# A minibinder for a bacterial addiction module antitoxin

The site on this bacterial addiction module antitoxin posed a mixed chemical problem: a binder had to cover aromatic and aliphatic side chains while accommodating nearby acidic groups and the exposed backbone of a loop. All structures and binding effects described here were computed, not measured.

Target sequence: MVTSKTKPKLLPFDAARYLTDDAAIAEYMTAVLETEDTDLLLLALSDVARAKGMAQVAKDAGLGRESLYKALAPGAKPRLDTILKVARALGVRFTAHPI

Starting binder, 73 residues: SEEEELEERIEELSREVAEKLSELSRKEVEFPEAAERSGGEPSEELSAALRQLFLAGLYYNRAATALEEALAQ

Co-folded model of the target and the binder:
């Protein structure tokens, strides 16, 4: 646990430890989509992409690595087609359900 | 201040992550087959605990990122 008072160095929660298979990834994506919070969605996509390897994900999504990094950065406003390409590169297929 | 509010929120979120980790660990002990994940589907209870851990971690990471950015200015 970080205890510094002058410049705290926070340890991030490492979702990758629990992203061990495709079912866990699907649970993660489902949970974040239910929040209806696009910034959280970008964070979740970034976590999964890092777990699978940013360079490989960018290649599979048809993006440059820098473009993938920028698309998933906090506060980004990526195009919907970019998000769909990234999700596909992560092995995620979206389905619609009535609420 | 914004930094103090973020630090207080981060402490609360850190506690929530610890609680969800404890719940996940308890479910894995109660259902050892599912805890190994060696070919069976996870139970609904284990899946729900994992989902709650993911959400708690997401909220924590967002707050942590916001604090880091505020301190970098």
């Amino acid at each position: 646990m970080v205890t510094s008072k002058t410049k705290p160095k926070l340890l991030p929660f490492d979702a990758a430890r629990y992203l061990t298979d495709d079912a866990a990834i699907a649970e993660y994506m489902t949970a974040v989509l239910e929040t209806e919070d696009t910034d959280l969605l970008l964070l979740a996509l970034s976590d999964v992409a890092r777990a699978k390897g940013m360079a490989q994900v960018a290649k599979d999504a048809g993006l440059g690595r820098e473009s993938l990094y920028k698309a998933l950065a906090p506060g980004a406003k990526p195009r919907l087609d970019t998000i769909l390409k990234v999700a596909r590169a992560l092995g995620v297929r979206f389905t619609a359900h009535p609420i | 201040s914004e930094e103090e509010e973020l630090e207080e929120r981060i402490e609360e979120l850190s506690r929530e992550v610890a609680e969800k980790l404890s719940e996940l660990s308890r479910k894995e002990v109660e259902f050892p087959e599912a805890a190994e994940r060696s070919g069976g589907e996870p139970s609904e209870e284990l899946s729900a605990a994992l989902r709650q851990l993911f959400l708690a971690g997401l909220y924590y990471n967002r707050a942590a990122t916001a604090l880091e950015e505020a301190l970098a200015q």

Each candidate was made from the best design so far, called the reference, and compared with it. Mutations were always in the binder, whose helix 2 supplied most of the starting contacts.

## Arg62 to Met

Arg62, on helix 2, formed a salt bridge with target Asp37 and lay against target Leu40. With Met in its place, predicted affinity decreased relative to the reference. The complex could not be modelled reliably. Met offered hydrocarbon but no charge, so losing the salt bridge was the likely cost.

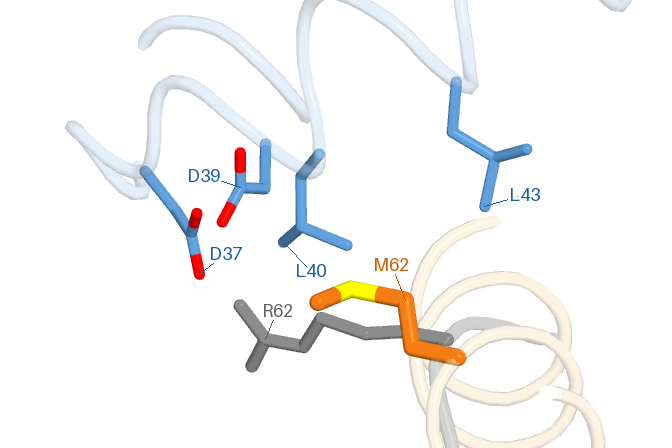
Arg62 to Met, with the old side chain gray, the new one orange, and target Asp37, Asp39, Leu40 and Leu43 blue. Dashes in these pictures mark polar contacts in a single prediction; the description keeps to bonds found in a majority of the models.

## Ser25 to Ala, Glu33 to Arg, Leu71 to Arg

Ser25 and Glu33, on helix 1, had no lasting contacts, while Leu71, near the end of helix 2, touched target Pro8. This candidate was expected to bind more strongly and became the reference.

Arg33 formed a salt bridge with target Asp21, and Arg71 hydrogen-bonded to the backbone of target Pro8 despite the like charge of target Lys7 nearby. Ala25 stayed out of contact. Either polar interaction could have helped, but neither was isolated.

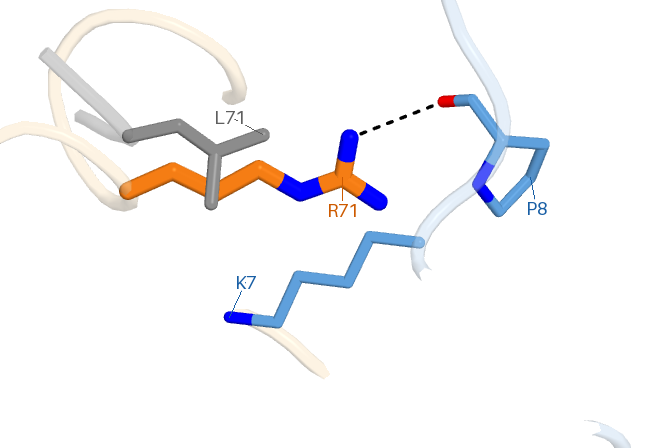
Leu71 to Arg beside target Lys7 and Pro8.

## Gly57 to Pro, Leu58 to Val, Arg62 to Lys

Within helix 2, Gly57 grazed target Phe13, Leu58 sat among target Tyr28, Val32, Leu43 and Ala44, and Arg62 paired with target Asp37. The predicted effect on binding was strongly unfavorable, and no dependable binding mode emerged. Proline was the main suspect, since it lacks the amide hydrogen needed inside a helix.

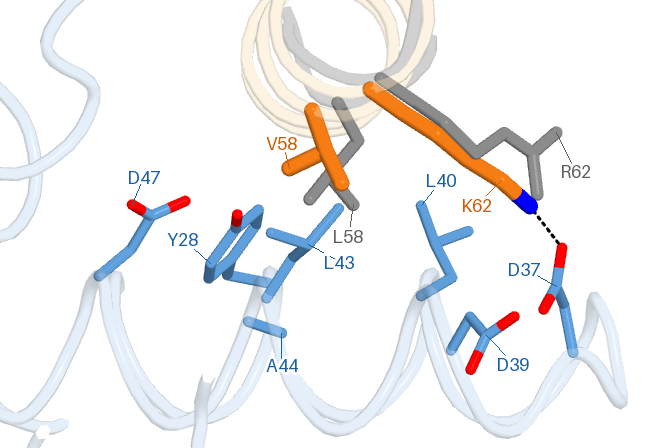
Leu58 to Val and Arg62 to Lys near target Tyr28, Asp37, Leu40 and Leu43.

## Phe54 to Val, Asn61 to His, Leu67 to Glu

Along helix 2, Phe54 nestled among target Ala15, Tyr18, Leu19 and Tyr28, Asn61 hydrogen-bonded to the backbone of target Phe13, and Leu67 touched target Leu10. Predicted affinity was severely compromised, and the binder's placement became uncertain. Reduced packing, a disrupted hydrogen bond and a charge beside leucine could all have contributed.

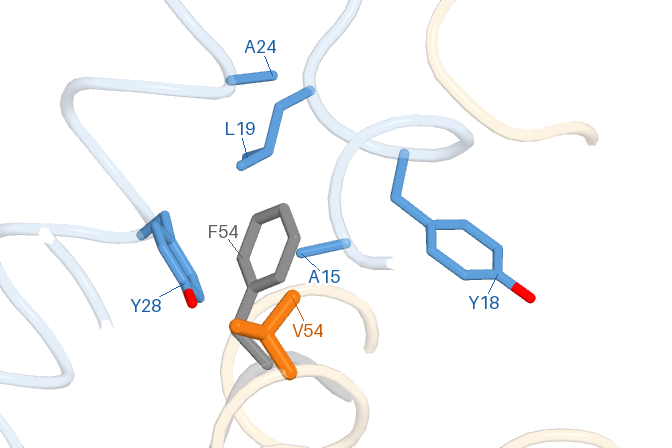
Phe54 to Val among target Ala15, Tyr18, Leu19 and Tyr28.

## Ser47 to Tyr, Leu58 to Val, Ala64 to Asp

On helix 2, Ser47 touched target Glu27, Leu58 covered the patch around target Val32, and Ala64 met target Leu10. Modelled affinity fell below that of the reference.

Tyr47 hydrogen-bonded to target Asp21 and Val58 met target Tyr28 and Leu40, but Asp64 only brushed the target's loop and the binder's Arg33 salt bridge disappeared. A carboxylate may have been a poor replacement for a methyl group facing leucine.

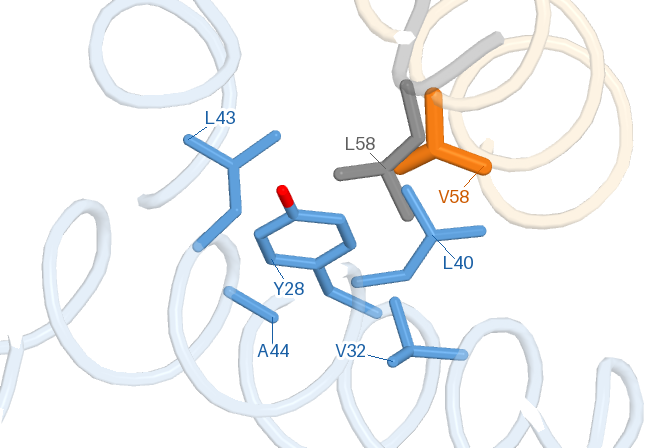
Leu58 to Val near target Tyr28, Val32, Leu40 and Leu43.

## Arg33 to Asn, Leu53 to His, Arg71 to Phe

The two arginines engaged target Asp21 and the backbone of target Pro8, while Leu53, on helix 2, rested on target Phe13 and Tyr18. Weaker binding than the reference was predicted.

The binder shifted, with Asn33 out of contact, His53 still against both rings, and Phe71 along target Thr6, Lys7 and Pro8. Losing the arginines' polar interactions or burying a polar histidine could have explained the decline.

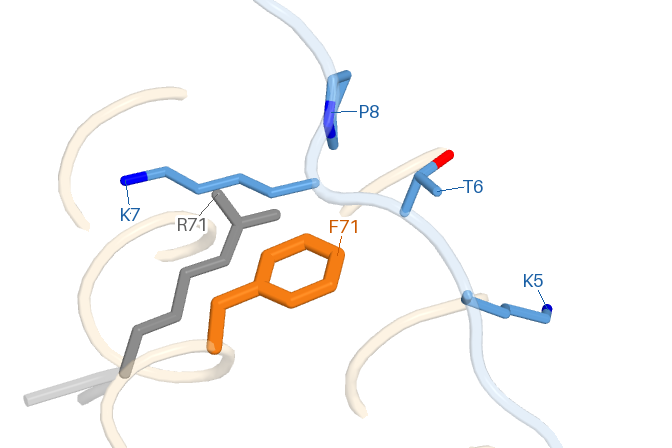
Arg71 to Phe beside target Thr6, Lys7 and Pro8.

## Glu3 to Ala, Ile10 to Tyr, Leu67 to Arg

Glu3, on helix 1, paired with target Lys7, while binder Ile10 and Leu67 approached target Leu10 from separate helices. The combination was computed to be highly unfavorable for binding and gave no reliable complex. Added bulk and charge may have spoiled the nonpolar seat for target Leu10, compounding the removal of a salt bridge.

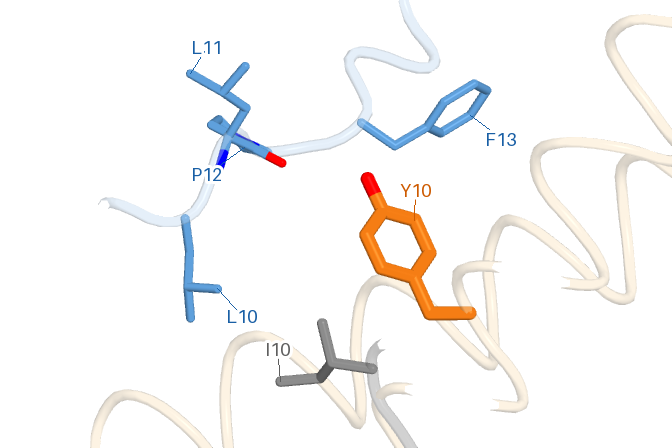
Ile10 to Tyr, overlaid on the reference's pose, near target Leu10, Leu11, Pro12 and Phe13.

## Phe54 to Val

This mutation, now made alone, removed the ring lying among target Ala15, Tyr18, Leu19 and Tyr28. Predicted affinity was compromised. Val54 reached only the two tyrosines and was probably too short to fill the pocket. The loss was milder than when His61 and Glu67 accompanied it, suggesting that this pair had done additional harm.

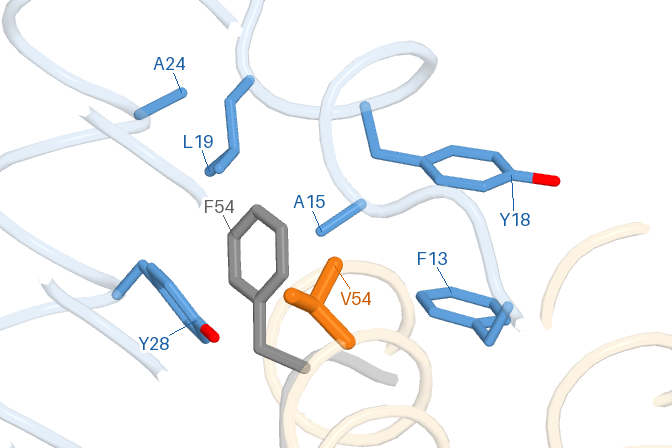
Phe54 to Val with target Phe13, Ala15, Tyr18, Leu19 and Tyr28.

## Leu21 to Ala, Leu53 to Phe, Phe54 to Tyr

All three original residues touched target Tyr18, with Leu21 reaching it from helix 1. Computed affinity decreased against the reference. Ala21 lost contact, Phe53 still met target Phe13 and Tyr18, and Tyr54 exchanged target Ala15 and Leu19 for Glu27. Its hydroxyl may have suited the nonpolar pocket poorly, although shortening Leu21 was another plausible cause.

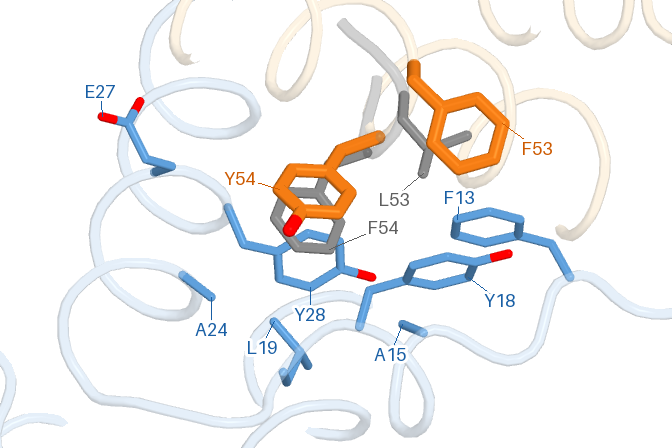
Phe54 to Tyr and Leu53 to Phe near target Phe13, Tyr18, Glu27 and Tyr28.

## Leu58 to Val, Tyr60 to Phe, Arg62 to Lys

Leu58 and Arg62 faced the target's Val32 patch and Asp37, respectively. Between them, Tyr60 hydrogen-bonded to the backbone of target Leu11 and touched target Pro12. Binding was expected to be on par with the reference, which was retained.

Val58 and Phe60 made only glancing contacts, while Lys62 preserved the salt bridge. Tolerance of Val58 and Lys62 here pointed to Pro57 as the likely problem in the earlier combination.

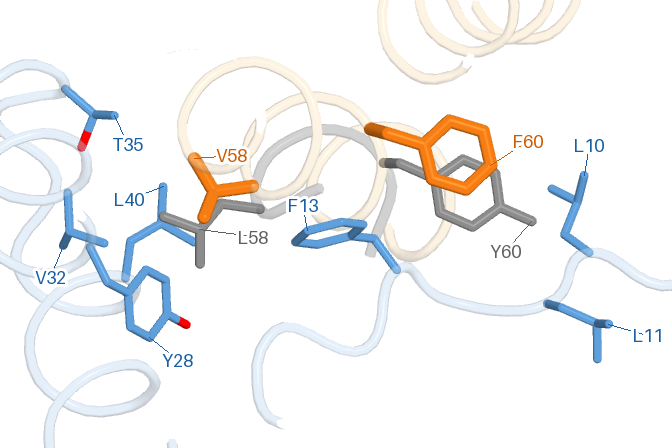
Leu58 to Val and Tyr60 to Phe near target Leu11, Phe13, Tyr28 and Val32.

## Ser47 to Arg, Leu53 to Val, Tyr60 to Phe

Ser47 met target Glu27, Leu53 lay on target Phe13 and Tyr18, and Tyr60 bonded to the target's loop. Essentially no effect on binding was predicted, so the reference stood. Arg47 gained a salt bridge with target Glu27, Val53 kept only target Phe13, and Phe60 lost the hydrogen bond. Gains and losses may have cancelled.

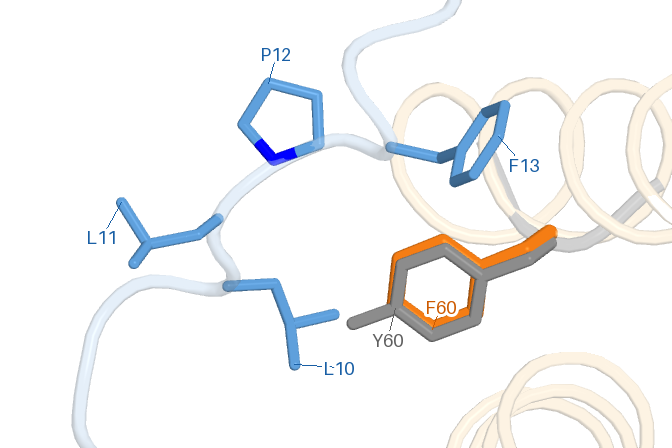
Tyr60 to Phe beside target Leu11, Pro12 and Phe13.

## Ser47 to Gly, Leu58 to Ala, Arg71 to Leu

Ser47 contacted target Glu27, Leu58 the patch around target Val32, and Arg71 target Lys7 and Pro8. Modelled affinity was practically unaltered, and the mutations were not kept. Gly47 and Ala58 only skimmed the target and Leu71 disengaged, suggesting that none of the three original side chains was essential.

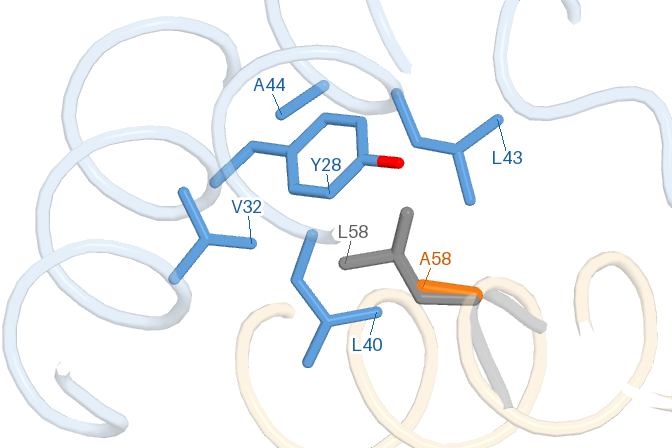
Leu58 to Ala near target Tyr28, Val32, Leu40 and Leu43.

## Phe54 to Met

Phe54 occupied the pocket lined by target Ala15, Tyr18, Leu19 and Tyr28. With Met there, predicted affinity was maintained, and the reference stayed. Met54 reached the same residues as well as target Phe13. Set beside the Val result, this suggested that hydrophobic reach mattered more than aromaticity.

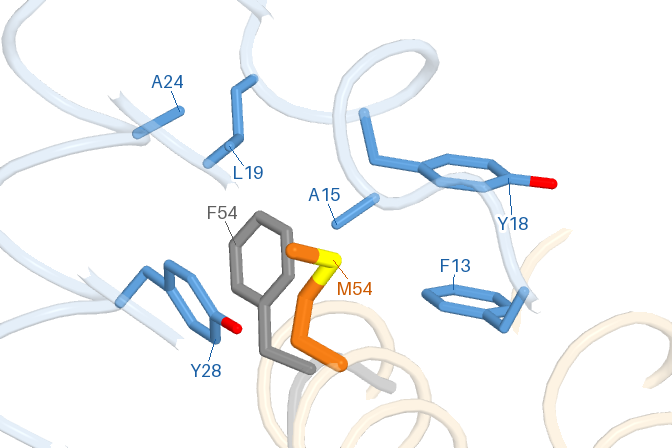
Phe54 to Met among target Phe13, Ala15, Tyr18, Leu19 and Tyr28.

## Tyr60 to Leu

Tyr60 leaned on target Pro12 and hydrogen-bonded to the backbone of target Leu11. The Leu variant was predicted to bind more strongly and became the reference.

Leu60 kept the proline contact without the hydrogen bond, and binder Phe54 gained contact with target Phe13. Since Phe60 had brought no gain in its combinations, a compact aliphatic shape probably counted for more than removal of the hydroxyl.

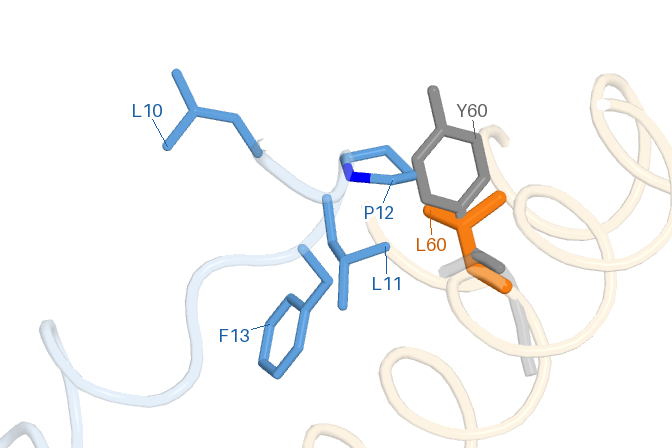
Tyr60 to Leu beside target Leu11, Pro12 and Phe13.

## Asn61 to Gln

Asn61 lay against target Leu11 and Phe13 and hydrogen-bonded to the latter's backbone. Lengthening it by one methylene was predicted to be very unfavorable for binding. The binder shifted, and Gln61 met target Leu43 instead. The backbone hydrogen bond apparently required an amide at just the right distance.

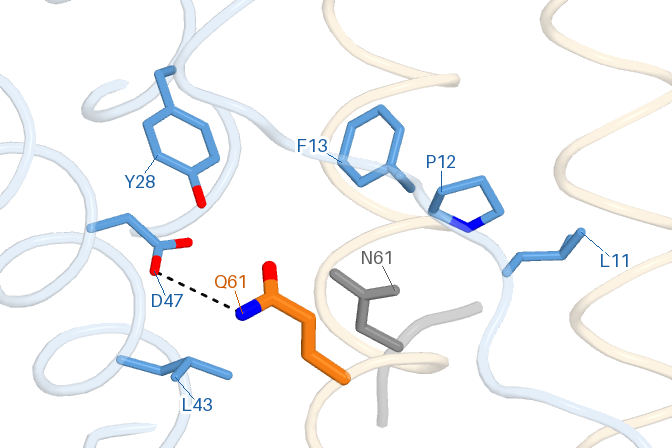
Asn61 to Gln near target Leu11, Phe13 and Leu43.

## Arg51 to His, Leu53 to Tyr, Gly57 to Arg

Arg51, on helix 2, paired with target Glu27 and touched target Thr30 and Ala31. Leu53 met target Phe13 and Tyr18, and Gly57 grazed the former. Computed affinity was badly compromised, with no trustworthy placement of the binder. Crowding around target Phe13 and loss of the salt bridge were plausible causes that could not be separated.

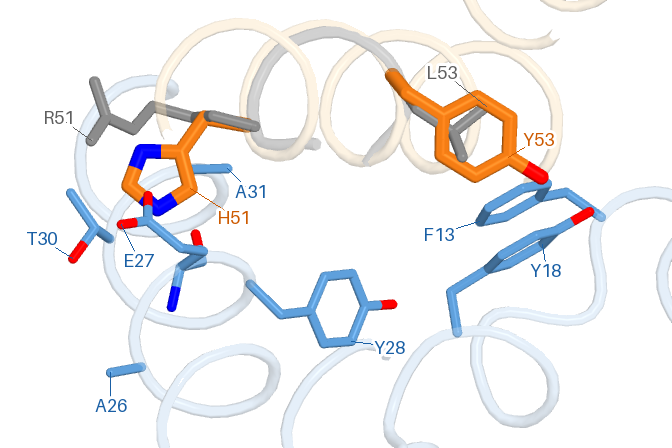
Arg51 to His and Leu53 to Tyr, overlaid on the reference's pose, near target Phe13, Tyr18 and Glu27.

## Pro32 to Ala, Gln52 to Glu, Leu53 to Val

Pro32 on helix 1 and Gln52 on helix 2 had no persistent contacts, while Leu53 touched target Phe13 and Tyr18. Predicted affinity increased, and this candidate became the reference.

Val53 kept both aromatic partners, and Ala32 and Glu52 remained out of contact. Binder Glu28 gained a salt bridge with target Arg17 and a hydrogen bond to target Tyr18. Removing proline may have let helix 1 settle differently, but no mutation could be credited individually.

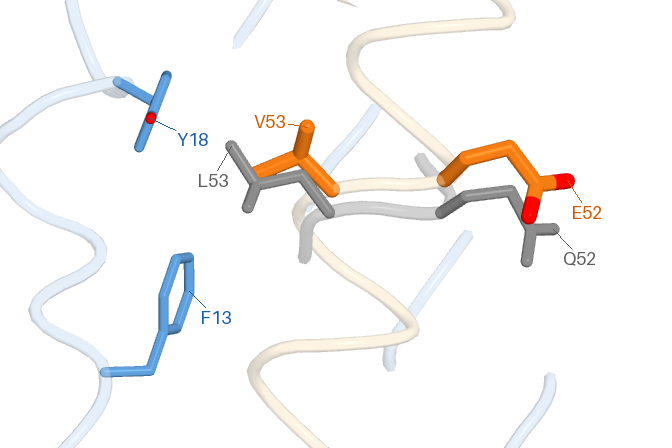
Leu53 to Val and Gln52 to Glu with target Phe13 and Tyr18.

## The final design and what the target favored

The best design carried Ser25 to Ala, Pro32 to Ala, Glu33 to Arg, Gln52 to Glu, Leu53 to Val, Tyr60 to Leu and Leu71 to Arg. Its predicted binding was far better than that of the starting binder.

Final sequence: SEEEELEERIEELSREVAEKLSELARKEVEFARAAERSGGEPSEELSAALREVFLAGLYLNRAATALEEARAQ

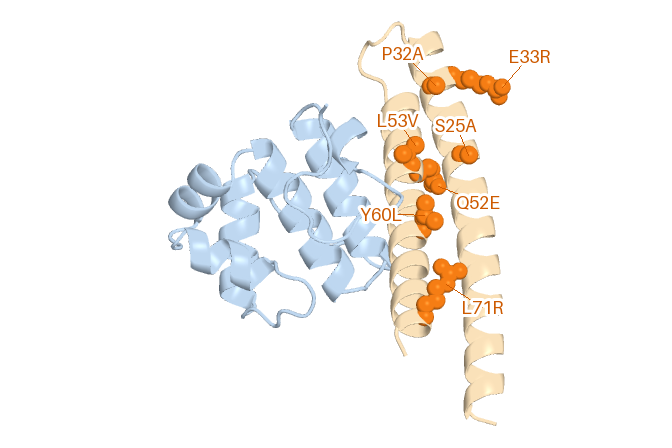
The final complex, with the target pale blue, the binder pale orange and side chains that differ from the start as orange spheres.

The predictions favored an interface carried by binder helix 2. Its clearest preferences were a long hydrophobic side chain, Phe or Met, at position 54, Leu at 60 against target Pro12, Asn at 61 for the backbone of target Phe13, and a positive charge at 62 for target Asp37. Binder Arg51 and Glu28 added salt bridges, though neither was tested alone. In combinations, positions 53 and 58 accepted smaller aliphatic residues.

The predictions argued against shortening binder position 54 to Val, lengthening 61 to Gln or replacing the charge at 62 with Met. Less certainly, because the evidence came from combined mutations, they also disfavored proline or bulk at 57 and charged side chains facing target Leu10.